The target was the hydrolase in the agr operon (ORF 5) from Campylobacter sputorum.

Target sequence: MKKLRICIIQTDIIMGKSDKNYHNIVNKMQDAMNVKPDVIVLPETLNLGFFPKENLYNLADKNGEKSKEIFGEFAKKYSVNIVAGSVINLKNNKIYNTNYSFDRNGNVINEYDKIHLFTPSKEHNYFENGDKISYFYIDGIKCSCFICYDLRFPEIFRIAALNGVSIVFLPAQWPLSRKNHLQTLIKARAIENQIFICSSCACGGVYGGILSGHSMLVNPLGEELMSFDEKENIQSCDINLDEILATKEKMNILNDIKFKIYDSFLP

Starting nanobody, numbered sequentially along the chain: QVQLVESGGGLVQPRGSLRLSCAASGFPVSTSYMSWYRQAPGKEREMVSTISGRSGSTNYSDSVKGRFTISRDNAKNTVYLHMNSLKPEDTAVYYCNAISPEGAPWGQGTQVTVSS

Predicted starting complex, target first:
């Protein structure tokens, strides 16, 4: 019986204030260790918020050096896996929105660049999109990480499920005005792919609105195992990965896919 | 318990020099992200300098580049701020900060006053 204790940290991220953000996050990660989680999950662009448009090249992490050092040392010290949200990240003179994830030895086990940049905020004018789906293992469990706006694109979630992913992590800075879309889409992605989905959303207010909070963990039936409101909070729960197999035994959705038919109608 | 204690502040004349010390206990500076901040009267606390743990990479605010140097002594578990060519606008309470797995403490601060 394979179980995993997931801890979600929902927090405000201060625009442009990398050192203050890391200070706050590390203190909250210390608090989270009281329940001895197997994995800590953090929000999108945790270093700078989403996003400062001025001076971005100077503010960005450089090849994830700060994220890797801080979270790598934390993961190693406490023997805990970390899905470290994402950081605004300068690589080869280009800006990316990057998830780094860490195993219990502090090794980097995932580097994923957000594929779908959020065009209403002009993210695509400042950032480069990623071009790879990546997979990693947390305590032997196959995982993937997608970021915020990626949620609106069911294709990549289906690809992850077909590749044996059991859990998709979704760091986000999602607007409160579209909270219903967040909650509906997370449940849909979990149900249709028969996987767990874990979102860690930022909260609080900056530029043009209020961030949703409402982080969520859902099981393969779309049931909420953890649910947050708009405020800062730290919650944990145990999940049972055997639920994926049990759900598939009743209805194996992935075996009924008709790609050859779909492909014949694609433009 | 993790703790930072600053020392070395004081009154200094313009163009003078000071060395601030930040002694850490309860965690190693060698694997911690260490910073100096300062707060002038009526202003918000601002970053002055940082030193990365494992890599030792340093960074400085524009207002102090070329005049201040951050360094550390892992054997003494201490971080230093060497301040040269001091100006009246450098007058502030200087705070040491750490970000480490063991915690993210602030020191209580040490006053630096540059006479005008």
């Amino acid at each position: 019986m394979k179980k995993l204790r997931i801890c979600i940290i929902q927090t405000d991220i201060i625009m442009g204030k990398s050192d203050k953000n890391y200070h706050n996050i590390v203190n909250k990660m210390q608090d989270a260790m009281n329940v001895k989680p197997d994995v800590i999950v953090l929000p999108e662009t945790l270093n700078l918020g989403f996003f400062p448009k001025e001076n971005l090249y100077n503010l960005a992490d450089k090849n994830g050096e700060k994220s890797k050092e801080i979270f790598g040392e934390f993961a190693k010290k406490y023997s805990v896996n970390i899905v470290a949200g994402s950081v605004i990240n300068l690589k080869n003179n280009k800006i990316y929105n990057t998830n780094y994830s860490f195993d219990r030895n502090g090794n980097v086990i995932n580097e994923y660049d957000k594929i779908h940049l959020f065009t209403p905020s002009k993210e695509h004018n400042y950032f480069e999109n990623g071009d790879k789906i990546s997979y990693f293992y947390i305590d032997g469990i196959k995982c993937s990480c997608f970021i915020c706006y990626d949620l609106r694109f069911p294709e990549i979630f289906r690809i992850a499920a077909l590749n044996g992913v059991s859990i998709v992590f979704l760091p986000a800075q999602w607007p409160l005005s579209r909270k219903n879309h967040l909650q509906t889409l997370i449940k849909a992605r979990a149900i249709e792919n028969q996987i767990f989905i874990c979102s860690s959303c930022a909260c609080g207010g900056v530029y043009g609105g209020i961030l949703s909070g409402h982080s969520m963990l859902v099981n393969p039936l779309g049931e909420e195992l953890m649910s947050f409101d708009e405020k800062e909070n730290i919650q944990s729960c145990d999940i049972n990965l055997d639920e994926i197999l049990a759900t598939k035994e009743k209805m194996n959705i992935l075996n009924d896919i008709k790609f050859k038919i779909y492909d014949s109608f694609l433009p | 318990q993790v703790q930072l204690v600053e020392s070395g502040g004081g009154l200094v004349q313009p163009r003078g020099s000071l060395r601030l010390s930040c002694a850490a206990s309860g965690f190693p500076v060698s694997t911690s992200y260490m910073s100096w901040y300062r707060q002038a009267p009526g202003k918000e606390r601002e970053m002055v300098s940082t030193i990365s743990g494992r890599s030792g990479s340093t960074n400085y605010s524009d207002s102090v580049k070329g005049r201040f140097t951050i360094s550390r002594d892992n054997a003494k578990n201490t971080v230093y701020l060497h301040m040269n060519s001091l100006k009246p606008e450098d007058t502030a309470v200087y705070y040491c900060n750490a970000i480490s797995p063991e915690g993210a403490p602030w020191g209580q601060g040490t006053q630096v006053t540059v006479s005008s």

All structures here were modeled, and every effect on binding is a prediction drawn from them, not a measurement.

## Variant 1: Y33W and S100R

Y33W in CDR1, together with S100R in CDR3, was predicted to improve binding. Tyr33 had rested against target Lys66 and Ile70, and the larger tryptophan also reached Glu65. Ser100 had only grazed target Val26, whereas arginine formed a salt bridge with Glu73, which binder Thr31 no longer contacted. Wider coverage or the added charge pair could explain the gain. This variant became the reference.

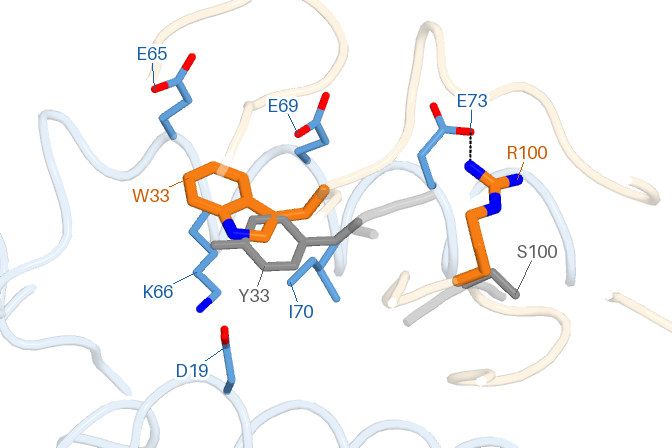
Y33W and S100R near target Glu65, Lys66, Ile70 and Glu73, with old side chains gray, new ones orange and target residues blue. Dashes in these pictures mark polar contacts in a single prediction; the text counts only contacts that most of the models share.

## Variant 2: I99E

The CDR3 replacement I99E ranked far worse than the reference. Ile99 had nestled against target His23 and Ile70, and with glutamate the complex could not be modeled reliably. Burying a carboxylate on this largely nonpolar patch would probably be costly.

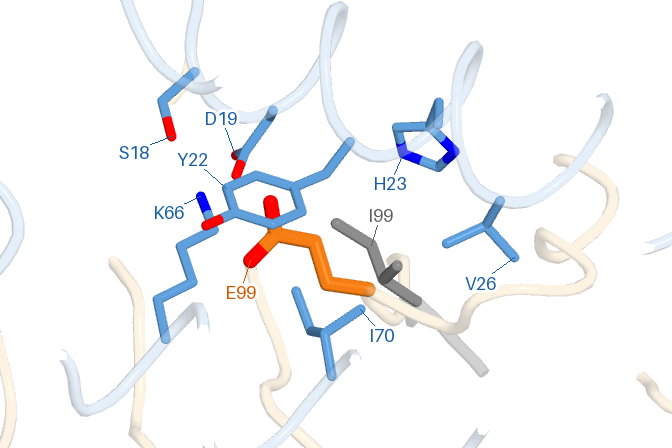
I99E laid onto the reference pose, with target Tyr22, His23, Val26 and Ile70.

## Variant 3: S57R

S57R in CDR2 was predicted to be neutral. Serine had made only marginal contact with target Glu65, and arginine formed a salt bridge with it. An exposed charge pair may only repay the cost of displacing water and ordering a long side chain. The replacement was not kept.

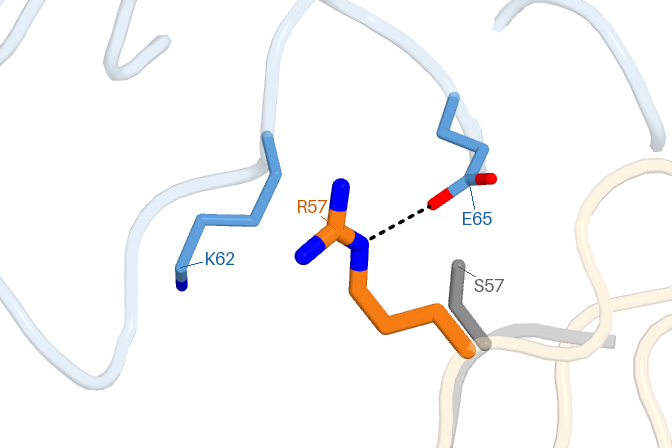
S57R beside target Lys62 and Glu65.

## Variant 4: S35D and G103S

Combining S35D in CDR1 with G103S in CDR3 gave a large predicted loss. Ser35 had lightly brushed target Asp19, as Gly103 had Gln30, and the variant had no dependable placement. Aspartate may have repelled Asp19, or serine may have restricted the CDR3 backbone. Both were dropped.

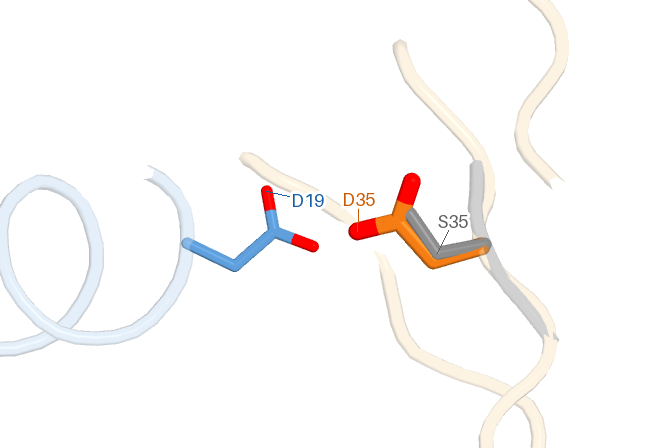
S35D superimposed on the reference pose, next to target Asp19.

## Variant 5: S32Y and S52G

S32Y in CDR1 and S52G in CDR2 were together expected to help. Ser32 had hardly reached target Glu69, while tyrosine lay against Glu73. Glycine gave up the hydrogen bond and packing between Ser52 and target Glu65, leaving only a faint contact with Glu69.

Elsewhere, binder Trp33, Ser35 and Tyr37 gained hydrogen bonds to target Glu69, Asp19 and His23, respectively. The binder lost the Ser55 bond to Glu65, the Arg100 salt bridge to Glu73 and the packing of Ala104 against His23. These scattered changes suggested that the nanobody had settled slightly differently, though neither replacement could be credited alone. The pair was carried into the new reference.

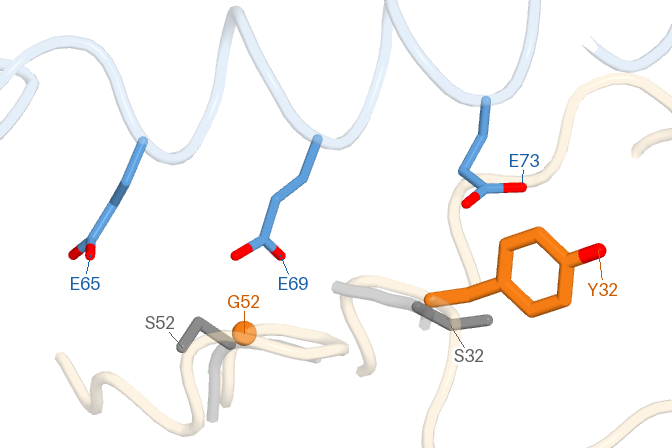
S52G and S32Y alongside target Glu65, Glu69 and Glu73.

## Variant 6: R54W

R54W in CDR2 was predicted to impair binding severely. Arg54 had formed a salt bridge with target Glu73, and tryptophan left the binding geometry uncertain. A bulky, uncharged ring probably suited this glutamate-rich helix face poorly, and arginine stayed.

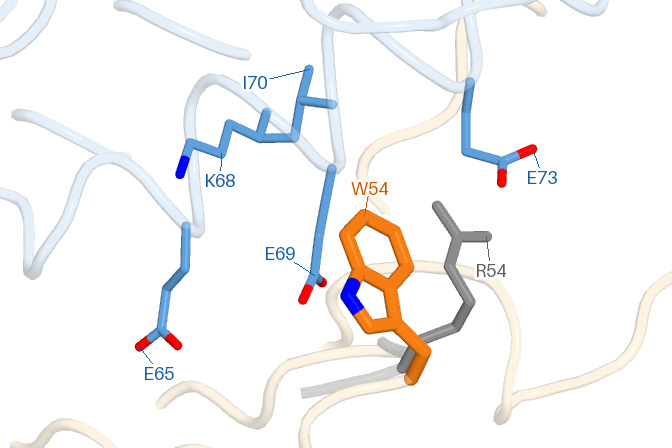
R54W overlaid on the reference pose, near target Glu65, Glu69 and Glu73.

## Variant 7: T31N and P101T

With T31N in CDR1 and P101T in CDR3, the design ranked much worse. Thr31 had leaned on target Glu73. Pro101 had fitted against Glu73, Phe74, Lys77 and Tyr78 while its backbone hydrogen-bonded to Gln30. No trustworthy complex emerged. Losing the rigid, well-surrounded proline was a plausible cause, although asparagine may have contributed. Neither was retained.

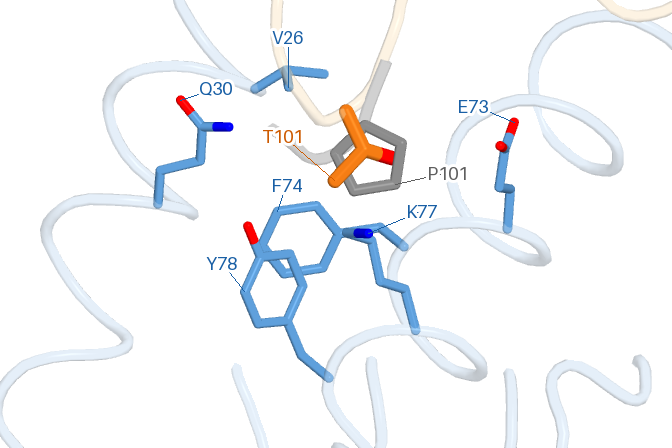
P101T among target Gln30, Glu73, Phe74, Lys77 and Tyr78.

## Variant 8: W33F and I99M

The pair W33F and I99M was predicted to be strongly deleterious. Trp33 had covered target Glu65, Lys66, Glu69 and Ile70 and hydrogen-bonded to Glu69, while Ile99 met His23 and Ile70. The variant could not be positioned with confidence. Phenylalanine is smaller and lacks the indole NH, and methionine is more flexible than isoleucine, so preserving hydrophobicity was apparently not enough. The reference stood.

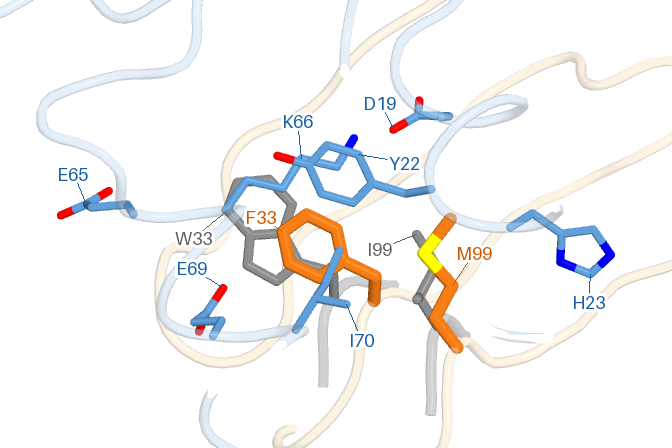
W33F and I99M with target His23, Glu65, Lys66, Glu69 and Ile70.

## Variant 9: Y32S and P101G

Y32S with P101G was expected to hurt badly. The replacements removed the tyrosine ring from target Glu73 and the proline ring from its seat by Phe74, Lys77 and Tyr78, and the model gave no reliable arrangement. Serine at position 32 had been tolerated in earlier designs, which cast more suspicion on the flexible glycine without proving it responsible. Both were discarded.

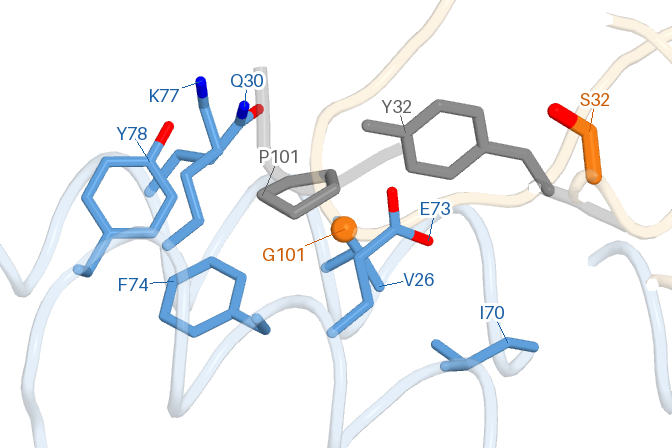
P101G and Y32S near target Gln30, Glu73, Phe74, Lys77 and Tyr78.

## Variant 10: S55G

S55G in CDR2 was predicted to be beneficial. Ser55 had hydrogen-bonded to target Glu69 through both side chain and backbone, and glycine kept the backbone bond. Binder Gly56 and Ser57 gained backbone hydrogen bonds to target Glu65, while binder Asp62 lost its bond to target Asn55. Glycine probably let the turn present its backbone to the glutamates more effectively. This became the reference.

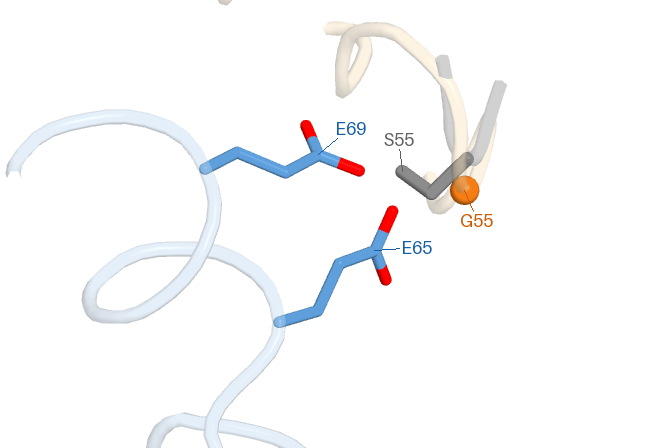
S55G beside target Glu65 and Glu69.

## Variant 11: G53N and G103S

A large predicted loss followed G53N in CDR2 combined with G103S in CDR3. The Gly53 backbone had hydrogen-bonded to target Glu69, and Gly103 had skimmed Gln30. The variant's placement was unresolved. A side chain at either position might have crowded or strained its loop, but G103S was never tested alone, so the cause stayed open. Both glycines were kept.

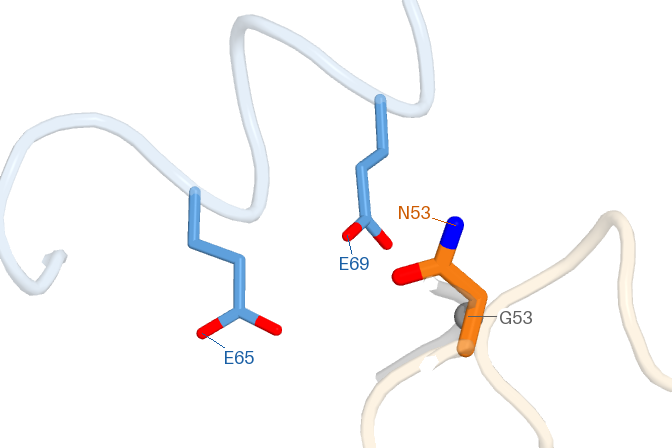
G53N laid onto the reference pose, by target Glu65 and Glu69.

## Variant 12: T31K and W33Y

The CDR1 replacements T31K and W33Y ranked far below the reference. Lysine preserved threonine's contact with target Glu73 and added a salt bridge. Tyrosine still met target Lys66, Glu69 and Ile70 but, unlike tryptophan, missed Glu65.

Binder Tyr32 lost contact with Glu73, and framework Tyr37 lost its packing and hydrogen bond with target Asp19. Binder Thr50 took up both interactions with Asp19, and Ile99 reached target Val26. The lost aromatic contacts may have outweighed the gains, though they did not clearly explain so large a drop. The pair was rejected.

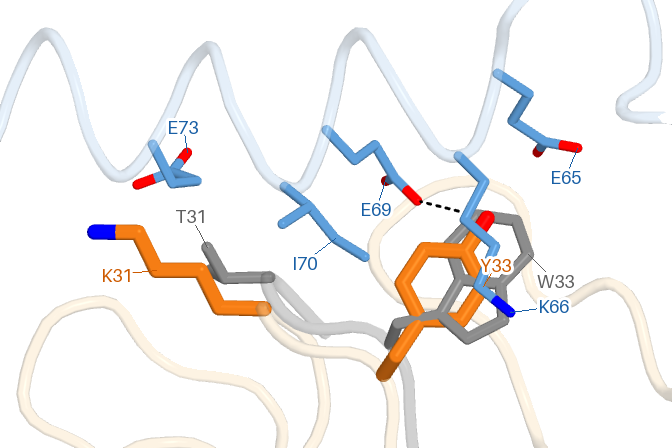
W33Y and T31K facing target Glu65, Lys66, Glu69, Ile70 and Glu73.

## Variant 13: S57K and R100L

S57K in CDR2 plus R100L in CDR3 was predicted to impair binding greatly. Ser57 had bonded to target Glu65 through backbone and side chain, whereas Arg100 only fringed Val26 and Gln30. No convincing complex was obtained. Arginine at position 57 had been neutral before CDR2 gained its two glycines, so positive charge alone was an unlikely explanation. Lysine may have disturbed the altered turn, or Arg100 mattered more than its contacts implied. Neither replacement was adopted.

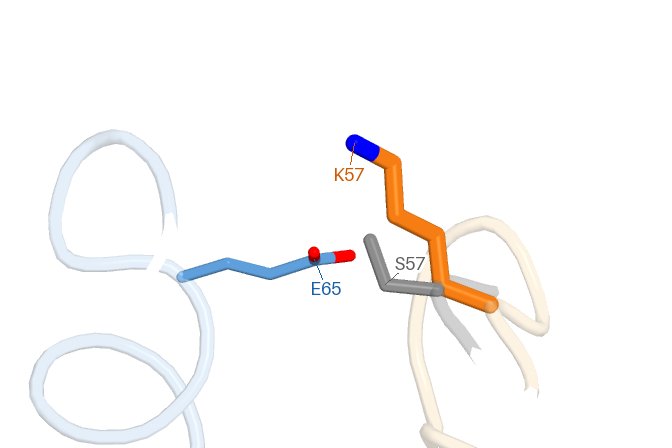
S57K next to target Glu65.

## Variant 14: T58Y and I99N

T58Y in CDR2 and I99N in CDR3 were together expected to hurt considerably. Thr58 had no consistent target contact, while Ile99 sat against target His23 and Ile70. The binding mode became uncertain. As with glutamate earlier, a polar group at position 99 was the likelier problem, although tyrosine's effect was not isolated. The reference was unchanged.

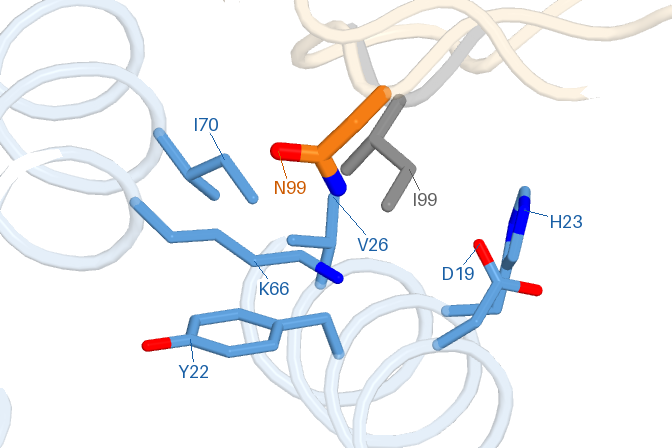
I99N superimposed on the reference pose, among target Tyr22, His23, Val26 and Ile70.

## What the predictions favored

Variant 10, carrying S32Y, Y33W, S52G, S55G and S100R, was the best design. It ranked far better than the start, and its interface was modeled with confidence.

Final sequence: QVQLVESGGGLVQPRGSLRLSCAASGFPVSTYWMSWYRQAPGKEREMVSTIGGRGGSTNYSDSVKGRFTISRDNAKNTVYLHMNSLKPEDTAVYYCNAIRPEGAPWGQGTQVTVSS

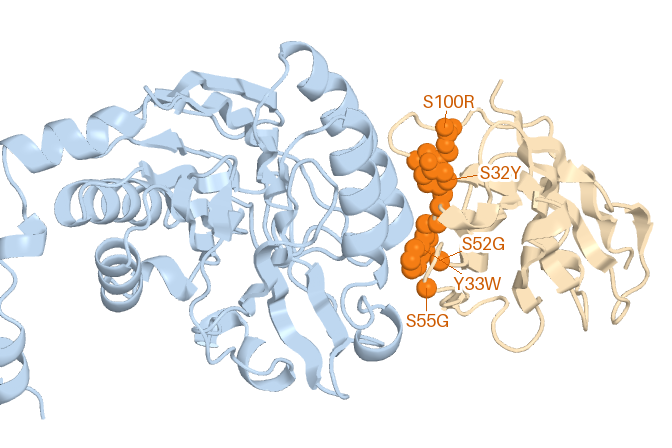
The final complex, with the target pale blue, the binder pale orange and side chains that differ from the start as orange spheres.

The predictions favored close packing against the target's helices: binder Trp33 across Glu65, Lys66, Glu69 and Ile70, Tyr32 against Glu73, Ile99 against His23 and Ile70, and Pro101 beside Phe74, Lys77 and Tyr78. They also favored a glycine-rich CDR2, with positions 53 to 57 offering backbone hydrogen bonds to target Glu65 and Glu69.

Polar contacts completed the modeled interface. Binder Ser35 and Tyr37 bonded to target Asp19, and binder Arg54, Glu44 and Glu102 paired with target Glu73, Lys20 and Lys77, respectively.

The clearest things to avoid were an acid at binder position 99 and tryptophan in place of Arg54. Paired replacements also argued, less directly, against shrinking Trp33, replacing Pro101, enlarging Gly53 or Gly103, or putting an acid near target Asp19. An extra salt bridge did not by itself ensure a predicted gain.